# Nanobody edits against the ribosomal protein mL53: a worked example

The target is mL53, a protein of the large subunit of the yeast mitochondrial ribosome, and the binder is a nanobody (VHH). Nothing here is measured: the structures are computed, and every effect below rests on how a structure prediction model scores the interface.

Target sequence: MITKYFTSAIVRMPPAGHAAKLARVFLAQIPPRQRTDIDVQFKLLNPTETAVPEIKVKFKDGTLLDVDPLTTSTREMVETFDRHSRKLQVEDALKE

Starting nanobody sequence: EVQLVESGGGLVQPGGSLRLSCAASGRTDGIVFMAWFRQAPGQEREFVAGIIVIFGITLYADSVRGRFTNSRDNSKNTLYLQMNSLRAEDTAVYYCAASEEAILGKSARPDKGYYWGQGTLVTVSS

Here is the predicted structure of the unmutated complex.
């Protein structure tokens, strides 16, 4: 997962299940050197609450993208965020 | 409702090692993030290391990366900081912190939304 262009993220999920596994993969794929550079808001939801799980990313260009943690596969999540990161990577290369 | 008690501070020579402990008690089932902060005299409290409790995912300030290791004993609600290759600039009061809602990264503030311990002094001197 290309995280170079992330500025912040919101991660909200129940303590177990698919959404929790997806959140773990999302957070673990942030390189250790970048984990303090990206502003992550993390909240654990009570499993009996009606609150909706969320993974949302803000990019350096101000773009906001999210995925539904209940239904999105790991591959789909990575592809969703990487598509925008690759766009920004191309734009950076053209500015040189 | 959450009490944090730090221990393991002391005097150590440069290049030495020290292991800090933070025991959490009270209503700890809502804690999602635990961290170490430190404050040298005349300085603001700064982030050192943190852990997302349920995932074991660690975060480190650049100044301590590769020298300090954050870990947790799941059975005892105890956070550890293994400090190796200590330097004079590591001299500070080290505080344990816990939060029911984690705000990580550069926007994290040491005085917002955290439970705090009383601190343990680490002195690195010849």
């Amino acid at each position: 997962m290309i995280t170079k262009y992330f500025t912040s993220a919101i991660v909200r999920m129940p303590p177990a299940g698919h959404a929790a596994k997806l959140a773990r993969v999302f957070l673990a794929q942030i390189p250790p050197r970048q984990r303090t550079d990206i502003d992550v808001q993390f909240k654990l939801l009570n499993p009996t609450e009606t609150a909706v799980p969320e993974i949302k990313v803000k990019f350096k260009d101000g773009t906001l993208l999210d995925v539904d943690p209940l239904t999105t596969s790991t591959r789909e999540m990575v592809e969703t965020f990487d598509r925008h990161s690759r766009k920004l990577q191309v734009e950076d290369a053209l500015k040189e | 409702e959450v009490q944090l008690v730090e221990s393991g501070g002391g005097l150590v020579q440069p290049g030495g090692s020290l292991r800090l402990s933070c025991a959490a008690s009270g209503r700890t089932d809502g804690i999602v993030f635990m961290a170490w902060f430190r404050q040298a005299p005349g300085q603001e409290r700064e982030f050192v290391a943190g852990i997302i409790v349920i995932f074991g995912i660690t975060l480190y300030a650049d100044s301590v990366r590769g020298r300090f290791t954050n870990s947790r004993d799941n059975s005892k609600n105890t956070l550890y900081l293994q400090m190796n290759s200590l330097r004079a600039e590591d001299t500070a009061v080290y505080y344990c912190a816990a939060s029911e809602e984690a705000i990580l990264g550069k926007s994290a503030r040491p005085d917002k939304g955290y439970y705090w311990g009383q601190g343990t002094l680490v002195t690195v001197s010849s």

The site on the target combines a helical face (R24, L27, A28, P32, R33, R35, T36, D37) with M13 and a strand running from D39 to L44. It is greasy around L27, A28, V40, F42 and L44, and charged around its edges.

In the starting design, CDR2 covers the helical face. The binder's F55 sits among M13, A23, R24, L27 and F42 of the target, I57 rests against L27, A28 and R35, and L59 lies over R35 and T36. I52 touches F42, and the backbone of T58 hydrogen-bonds to R35. CDR3 runs along the strand, with backbone-to-backbone hydrogen bonds from A102 to F42, L104 to V40 and K106 to T36. V32 in CDR1 covers F42 and L44, and the framework residue R65 hydrogen-bonds through its side chain to the backbone of P32, although it also sits near the like-charged R33.

Each variant below is built on the working design, meaning the best one so far.

## 1. G105R, S107G

Both edits are in CDR3. G105 makes only marginal contact with R35, T36, I38 and D39. S107 does more, with hydrogen bonds to D39 from both its backbone and its side chain.

The pair is predicted to impair binding, so the working design stays as it was. The model doesn't settle on a reliable pose for this variant, so there are no new contacts to read. Glycine at 107 has no side chain to bond with D39, which may contribute, but the bulky, charged arginine at 105 arrives at the same time and the two effects can't be separated.

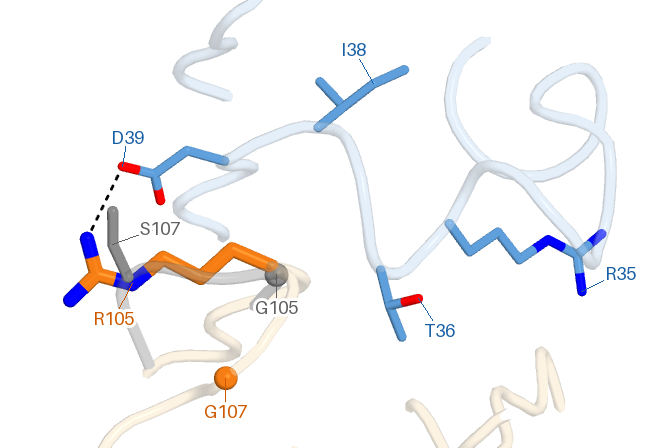
Close-up of G105R and S107G, with the old side chains in gray, the new ones in orange, and target residues R35, T36, I38 and D39 in blue. Here and below, any dashes link polar atoms that lie close in one sampled model; the text goes by what most predictions agree on, which may be fewer bonds.

## 2. E101R

E101 is in CDR3, where it lies against K43 at the edge of the strand. The edit replaces a negative side chain with a longer, positive one.

This variant is disfavored by the calculation and is not carried forward. Again no dependable pose emerges, so it is unclear where the arginine would go, and the contacts don't explain the loss.

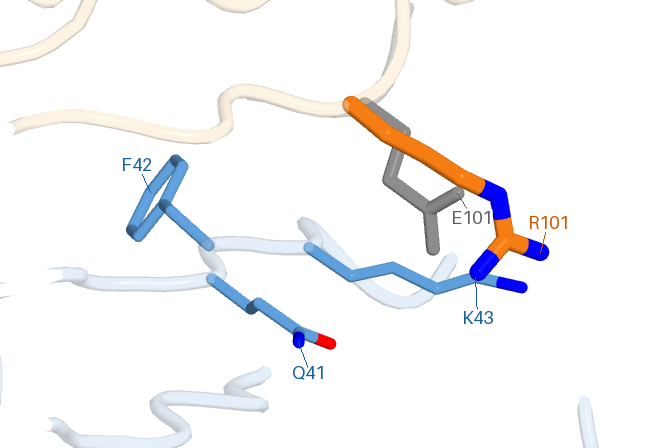
Close-up of E101R, with target residues Q41, F42 and K43.

## 3. L104P

L104 is in the middle of CDR3. Its backbone pairs with the backbone of V40, and its side chain covers the same residue.

The predicted loss is large, and the working design keeps L104. The variant has no trustworthy pose of its own. A likely reason is that proline restricts the backbone and offers a smaller greasy surface, which suits neither the pairing nor the contact with V40.

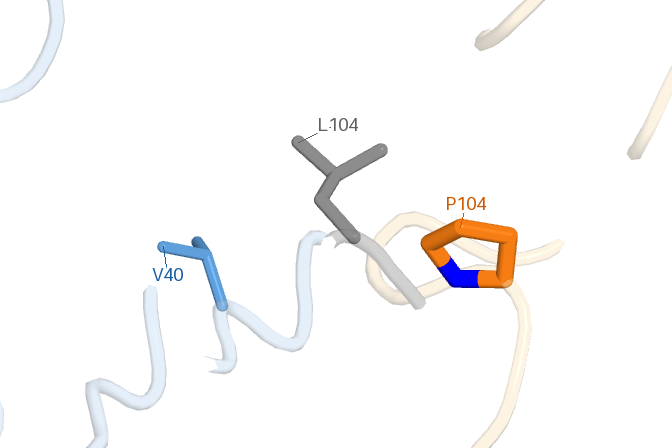
Close-up of L104P, the variant laid onto the earlier design's pose, with target residue V40.

## 4. F55H

F55, in CDR2, is the binder residue with the most target neighbors: M13, A23, R24, L27 and F42. The edit keeps an aromatic ring but makes it smaller and more polar.

Predicted affinity decreases sharply, and F55 stays. The model gives no reliable placement for the histidine. The polarity of the new ring is a plausible cause, since most of the surroundings are hydrophobic.

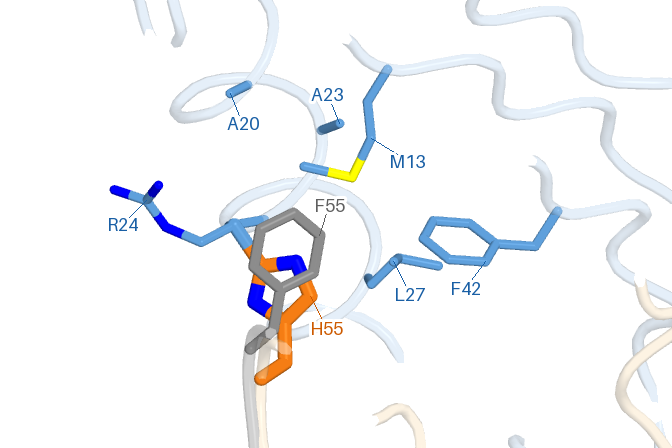
Close-up of F55H, with target residues M13, A20, A23, R24, L27 and F42.

## 5. I54L, A102I

I54 is in CDR2 and only grazes F42 and L44. A102 is in CDR3 and pairs backbone to backbone with F42. The first edit reshapes a greasy side chain, while the second enlarges a very small one.

Together they are inferior by the score, and neither is kept. With no clear pose to inspect, the contacts don't show which edit is responsible.

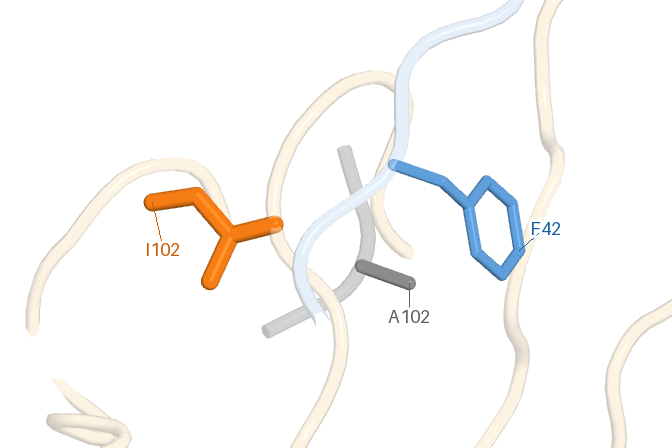
Close-up of A102I, with target residue F42.

## 6. L59F

L59, near the end of CDR2, lies over R35 and T36. The edit swaps a branched greasy side chain for a larger aromatic one.

The calculation sees little difference, so the working design is unchanged. F59 still covers R35 but no longer T36, while elsewhere the binder's E101 forms a salt bridge with K43. One reading is that the ring does much the same job over R35 as leucine did.

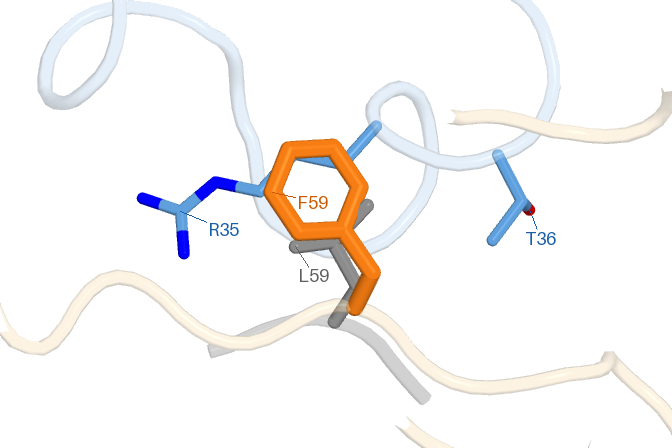
Close-up of L59F, with target residues R35 and T36.

## 7. L59V

The same position is edited again, this time to a smaller residue. In the working design L59 still covers R35 and T36.

Predicted affinity barely moves, and L59 is retained. V59 keeps its contact with R35 and gives up the one with T36. The position seems to accept greasy side chains of different sizes.

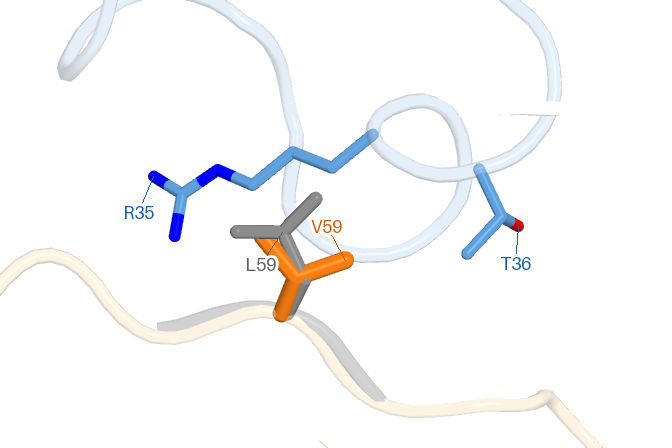
Close-up of L59V, with target residues R35 and T36.

## 8. E101S

Here E101, which lies against K43, becomes a short, uncharged serine.

The score is about level with that of the working design, which stays in place. S101 makes only slight contact with F42 and K43. The glutamate's contact with K43 therefore appears to contribute little in this design.

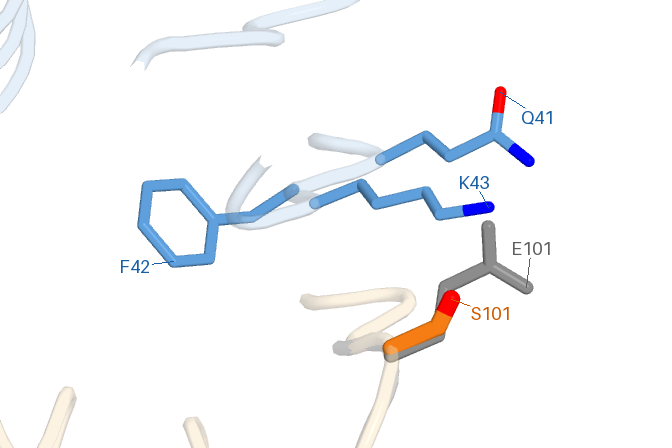
Close-up of E101S, with target residues Q41, F42 and K43.

## 9. K106P

K106 is in CDR3. Its backbone pairs with that of T36 and also hydrogen-bonds to D39, while its side chain lies against D37. Proline removes the positive charge and stiffens the chain.

No clear gain or loss is predicted, and K106 stays. P106 touches D37 and D39, but the backbone hydrogen bonds are gone. The added contact with D39 may partly make up for them.

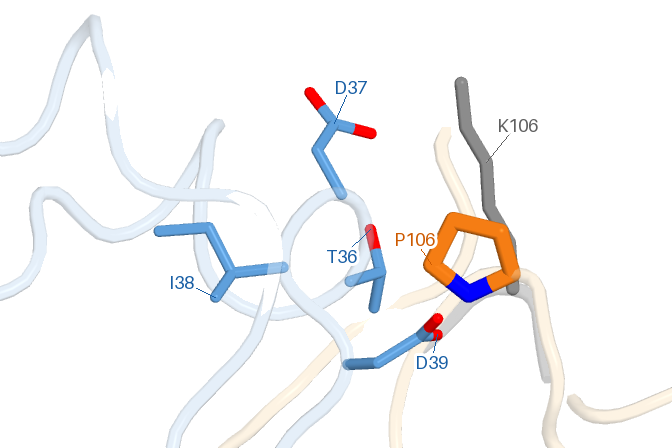
Close-up of K106P, with target residues T36, D37, I38 and D39.

## 10. L104R

This edit returns to L104, which pairs with the backbone of V40 and covers its side chain. Arginine is long and positively charged.

The variant is far inferior by the score, and L104 remains. No reliable pose is available. Placing a charge where a greasy side chain met V40 is the probable problem.

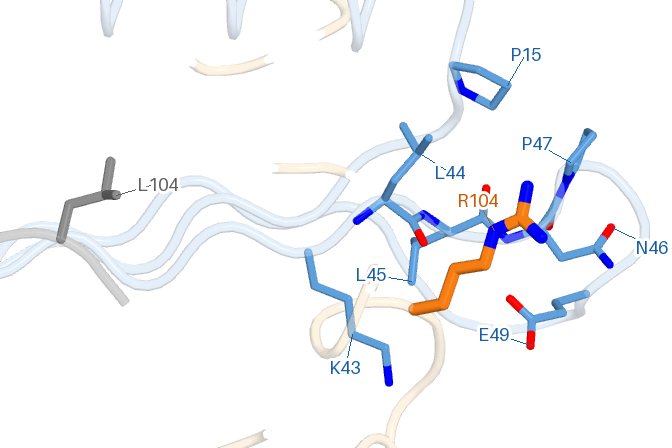
Close-up of L104R, the variant laid onto the earlier design's pose, with target residues P15, K43, L44, L45, N46, P47 and E49.

## 11. I57L, L104Y

I57, in CDR2, rests against L27, A28 and R35. L104 has the V40 contacts already described. One edit only moves a branch point in a greasy side chain, while the other brings in a large aromatic ring with a polar end.

The pair is strongly favored by the calculation and becomes the working design. L57 touches the same three residues as I57 did, and Y104 keeps both the backbone pairing and the side-chain contact with V40. Elsewhere, F55 loses A23, and the binder's D62 now sits near the like-charged D37. These contacts don't explain so large a gain. The tyrosine's extra aromatic surface may help, but the edits came together and neither can claim the credit.

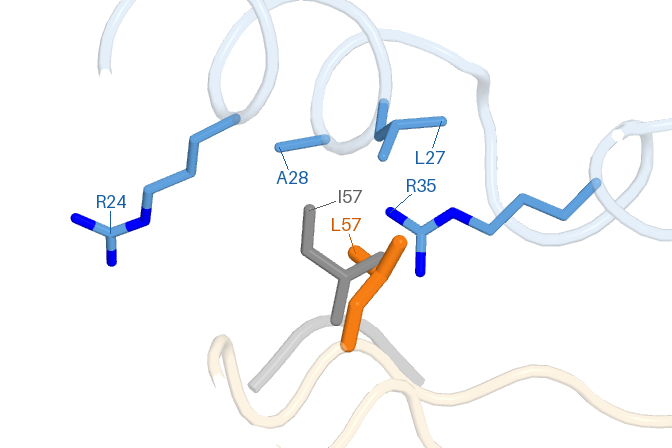
Close-up of I57L, with target residues R24, L27, A28 and R35.

## 12. I103L, K106T

Both edits are in CDR3. I103 makes marginal contact with V40 and Q41. K106 now has a salt bridge with D37, in addition to its backbone bonds to T36 and D39.

A large loss is predicted, and both original residues stay. L103 gains a fuller contact with Q41. T106 keeps the backbone bonds and the contact with D37, and adds a side-chain hydrogen bond to D39, but it can't form the salt bridge. Losing that charge pair may matter, though the change at 103 could equally be involved.

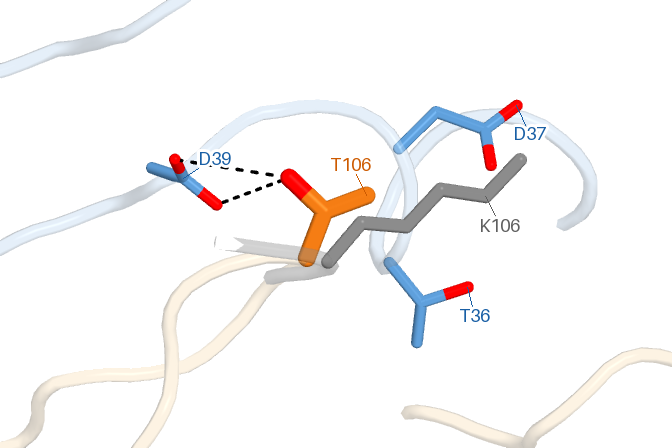
Close-up of K106T, with target residues T36, D37 and D39.

## 13. S99G

S99 is at the start of CDR3 and has no steady contact with the target. The edit removes its small polar side chain.

The variant is predicted to improve binding, and G99 joins the working design. The new glycine doesn't touch the target either, so the contacts don't explain the gain. An indirect effect on the loop is possible, but it isn't shown.

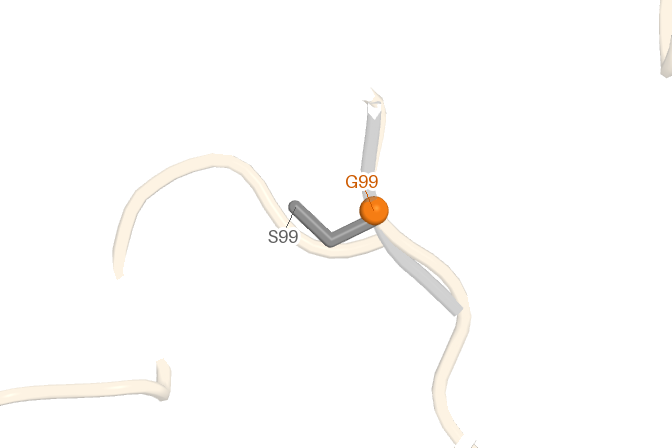
Close-up of S99G, where no target residue is close enough to be drawn.

## 14. I54L, L57V

Both edits are in CDR2. I54 now lies against F42 and L44, and L57 against L27, A28 and R35. The first edit moves a branch point, and the second shortens the side chain.

Predicted affinity decreases, so I54 and L57 are kept. L54 holds on to L44 but not F42, and V57 holds on to A28 and R35 but not L27. Less greasy contact is a reasonable explanation for the pair, though it doesn't say which edit costs more.

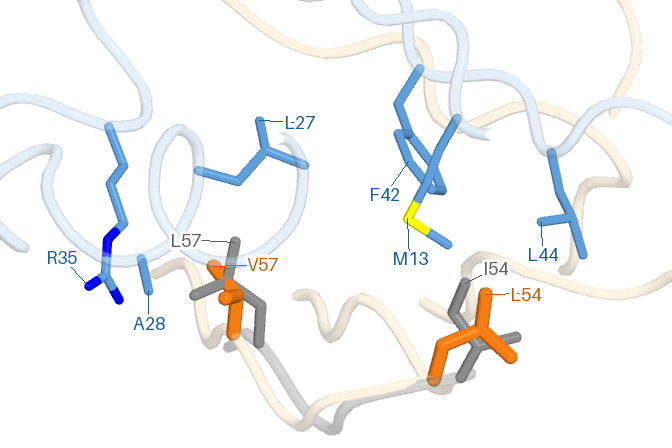
Close-up of L57V and I54L, with target residues M13, L27, A28, R35, F42 and L44.

## 15. F55V

F55 currently touches M13, R24, L27 and F42. Valine is greasy too, but much smaller and not aromatic.

The result is close to a tie, and F55 stays. V55 keeps M13 and F42 and loses R24 and L27, while the backbone of I54 gains a hydrogen bond to R24. That new bond may offset some of the lost contact.

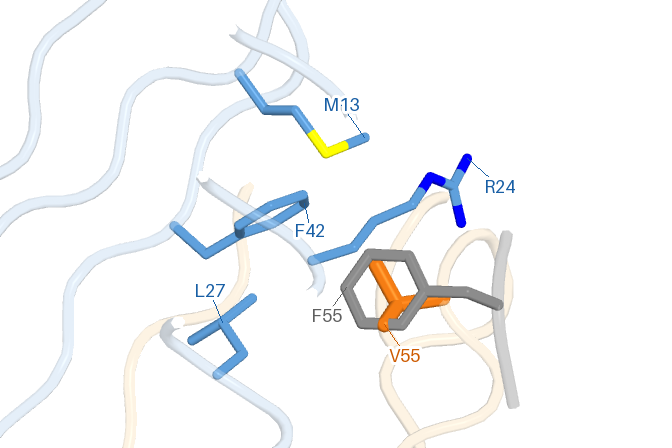
Close-up of F55V, with target residues M13, R24, L27 and F42.

## 16. E101R

The edit from variant 2 returns, now in a working design that carries L57, Y104 and G99. Here E101 hydrogen-bonds to Q41 through its side chain and lies against K43.

This time the variant is superior by the score, and R101 is carried forward. The arginine lies against K43 despite the like charge, the bond to Q41 is gone, and the neighboring I103 now touches Q41. The contacts don't clearly explain the gain, but the reversal suggests that the effect of this edit depends on the rest of the design.

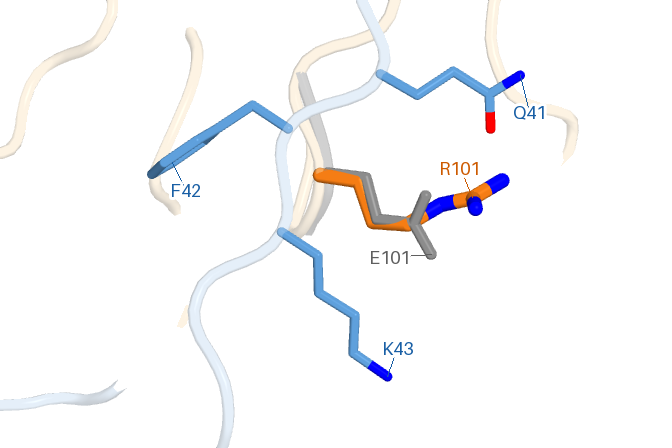
Close-up of E101R, with target residues Q41, F42 and K43.

## 17. L57S

L57 rests against L27, A28 and R35. Serine is smaller and polar.

Binding is predicted to be much weaker, and L57 stays. S57 only brushes R35 and loses L27 and A28, while F55 picks up M13. A short polar side chain is probably a poor match for this greasy part of the helix.

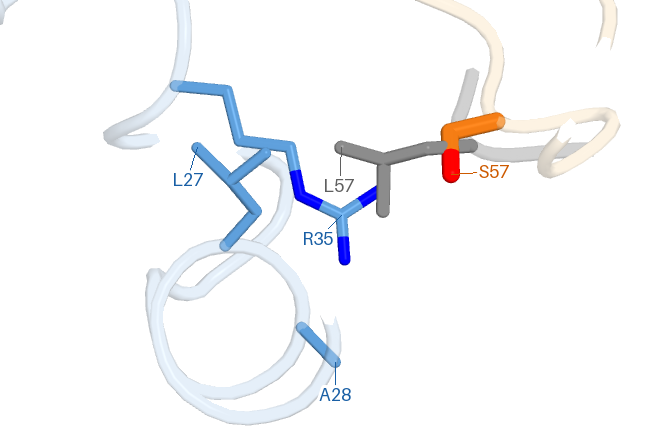
Close-up of L57S, with target residues L27, A28 and R35.

## The final design

The best design overall is the one from variant 16. It carries I57L, S99G, E101R and L104Y, and its predicted affinity is far better than that of the starting design.

Final nanobody sequence: EVQLVESGGGLVQPGGSLRLSCAASGRTDGIVFMAWFRQAPGQEREFVAGIIVIFGLTLYADSVRGRFTNSRDNSKNTLYLQMNSLRAEDTAVYYCAAGERAIYGKSARPDKGYYWGQGTLVTVSS

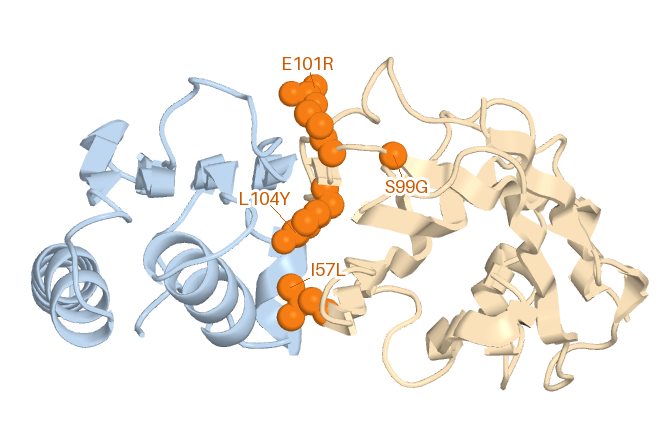
The whole final complex, with the target in pale blue, the binder in pale orange, and the side chains that differ from the start shown as orange spheres.

## What this target wants from a binder

The predictions favor a greasy CDR2 against the helical face. Position 57 faces L27 and A28 and needs a hydrophobic side chain. Leucine serves well and serine is strongly disfavored, while valine lost ground only alongside I54L. Position 55 also favors a hydrophobic residue: valine roughly matches phenylalanine, but histidine does badly. Position 59 is forgiving, with leucine, phenylalanine and valine all scoring alike over R35.

In CDR3, the predictions favor a chain that pairs with the target's strand, with position 104 against V40. Leucine works there, and tyrosine is part of the largest gain, though it arrived with I57L. Proline and arginine are best avoided. At 106, lysine suits the negative D37. Proline was tolerated in the starting design, and threonine failed only in company with I103L.

Other positions call for more caution. Arginine at 101 hurt in the starting design and helped later, so it is worth retesting whenever the surroundings change. Glycine at 99 helps without touching the target. The losses with G105R and S107G, and with I54L and A102I, can't be assigned to single edits. V32, I52, T58 and R65 keep their contacts throughout to the final design but were never varied, so their importance is inferred from the contacts alone.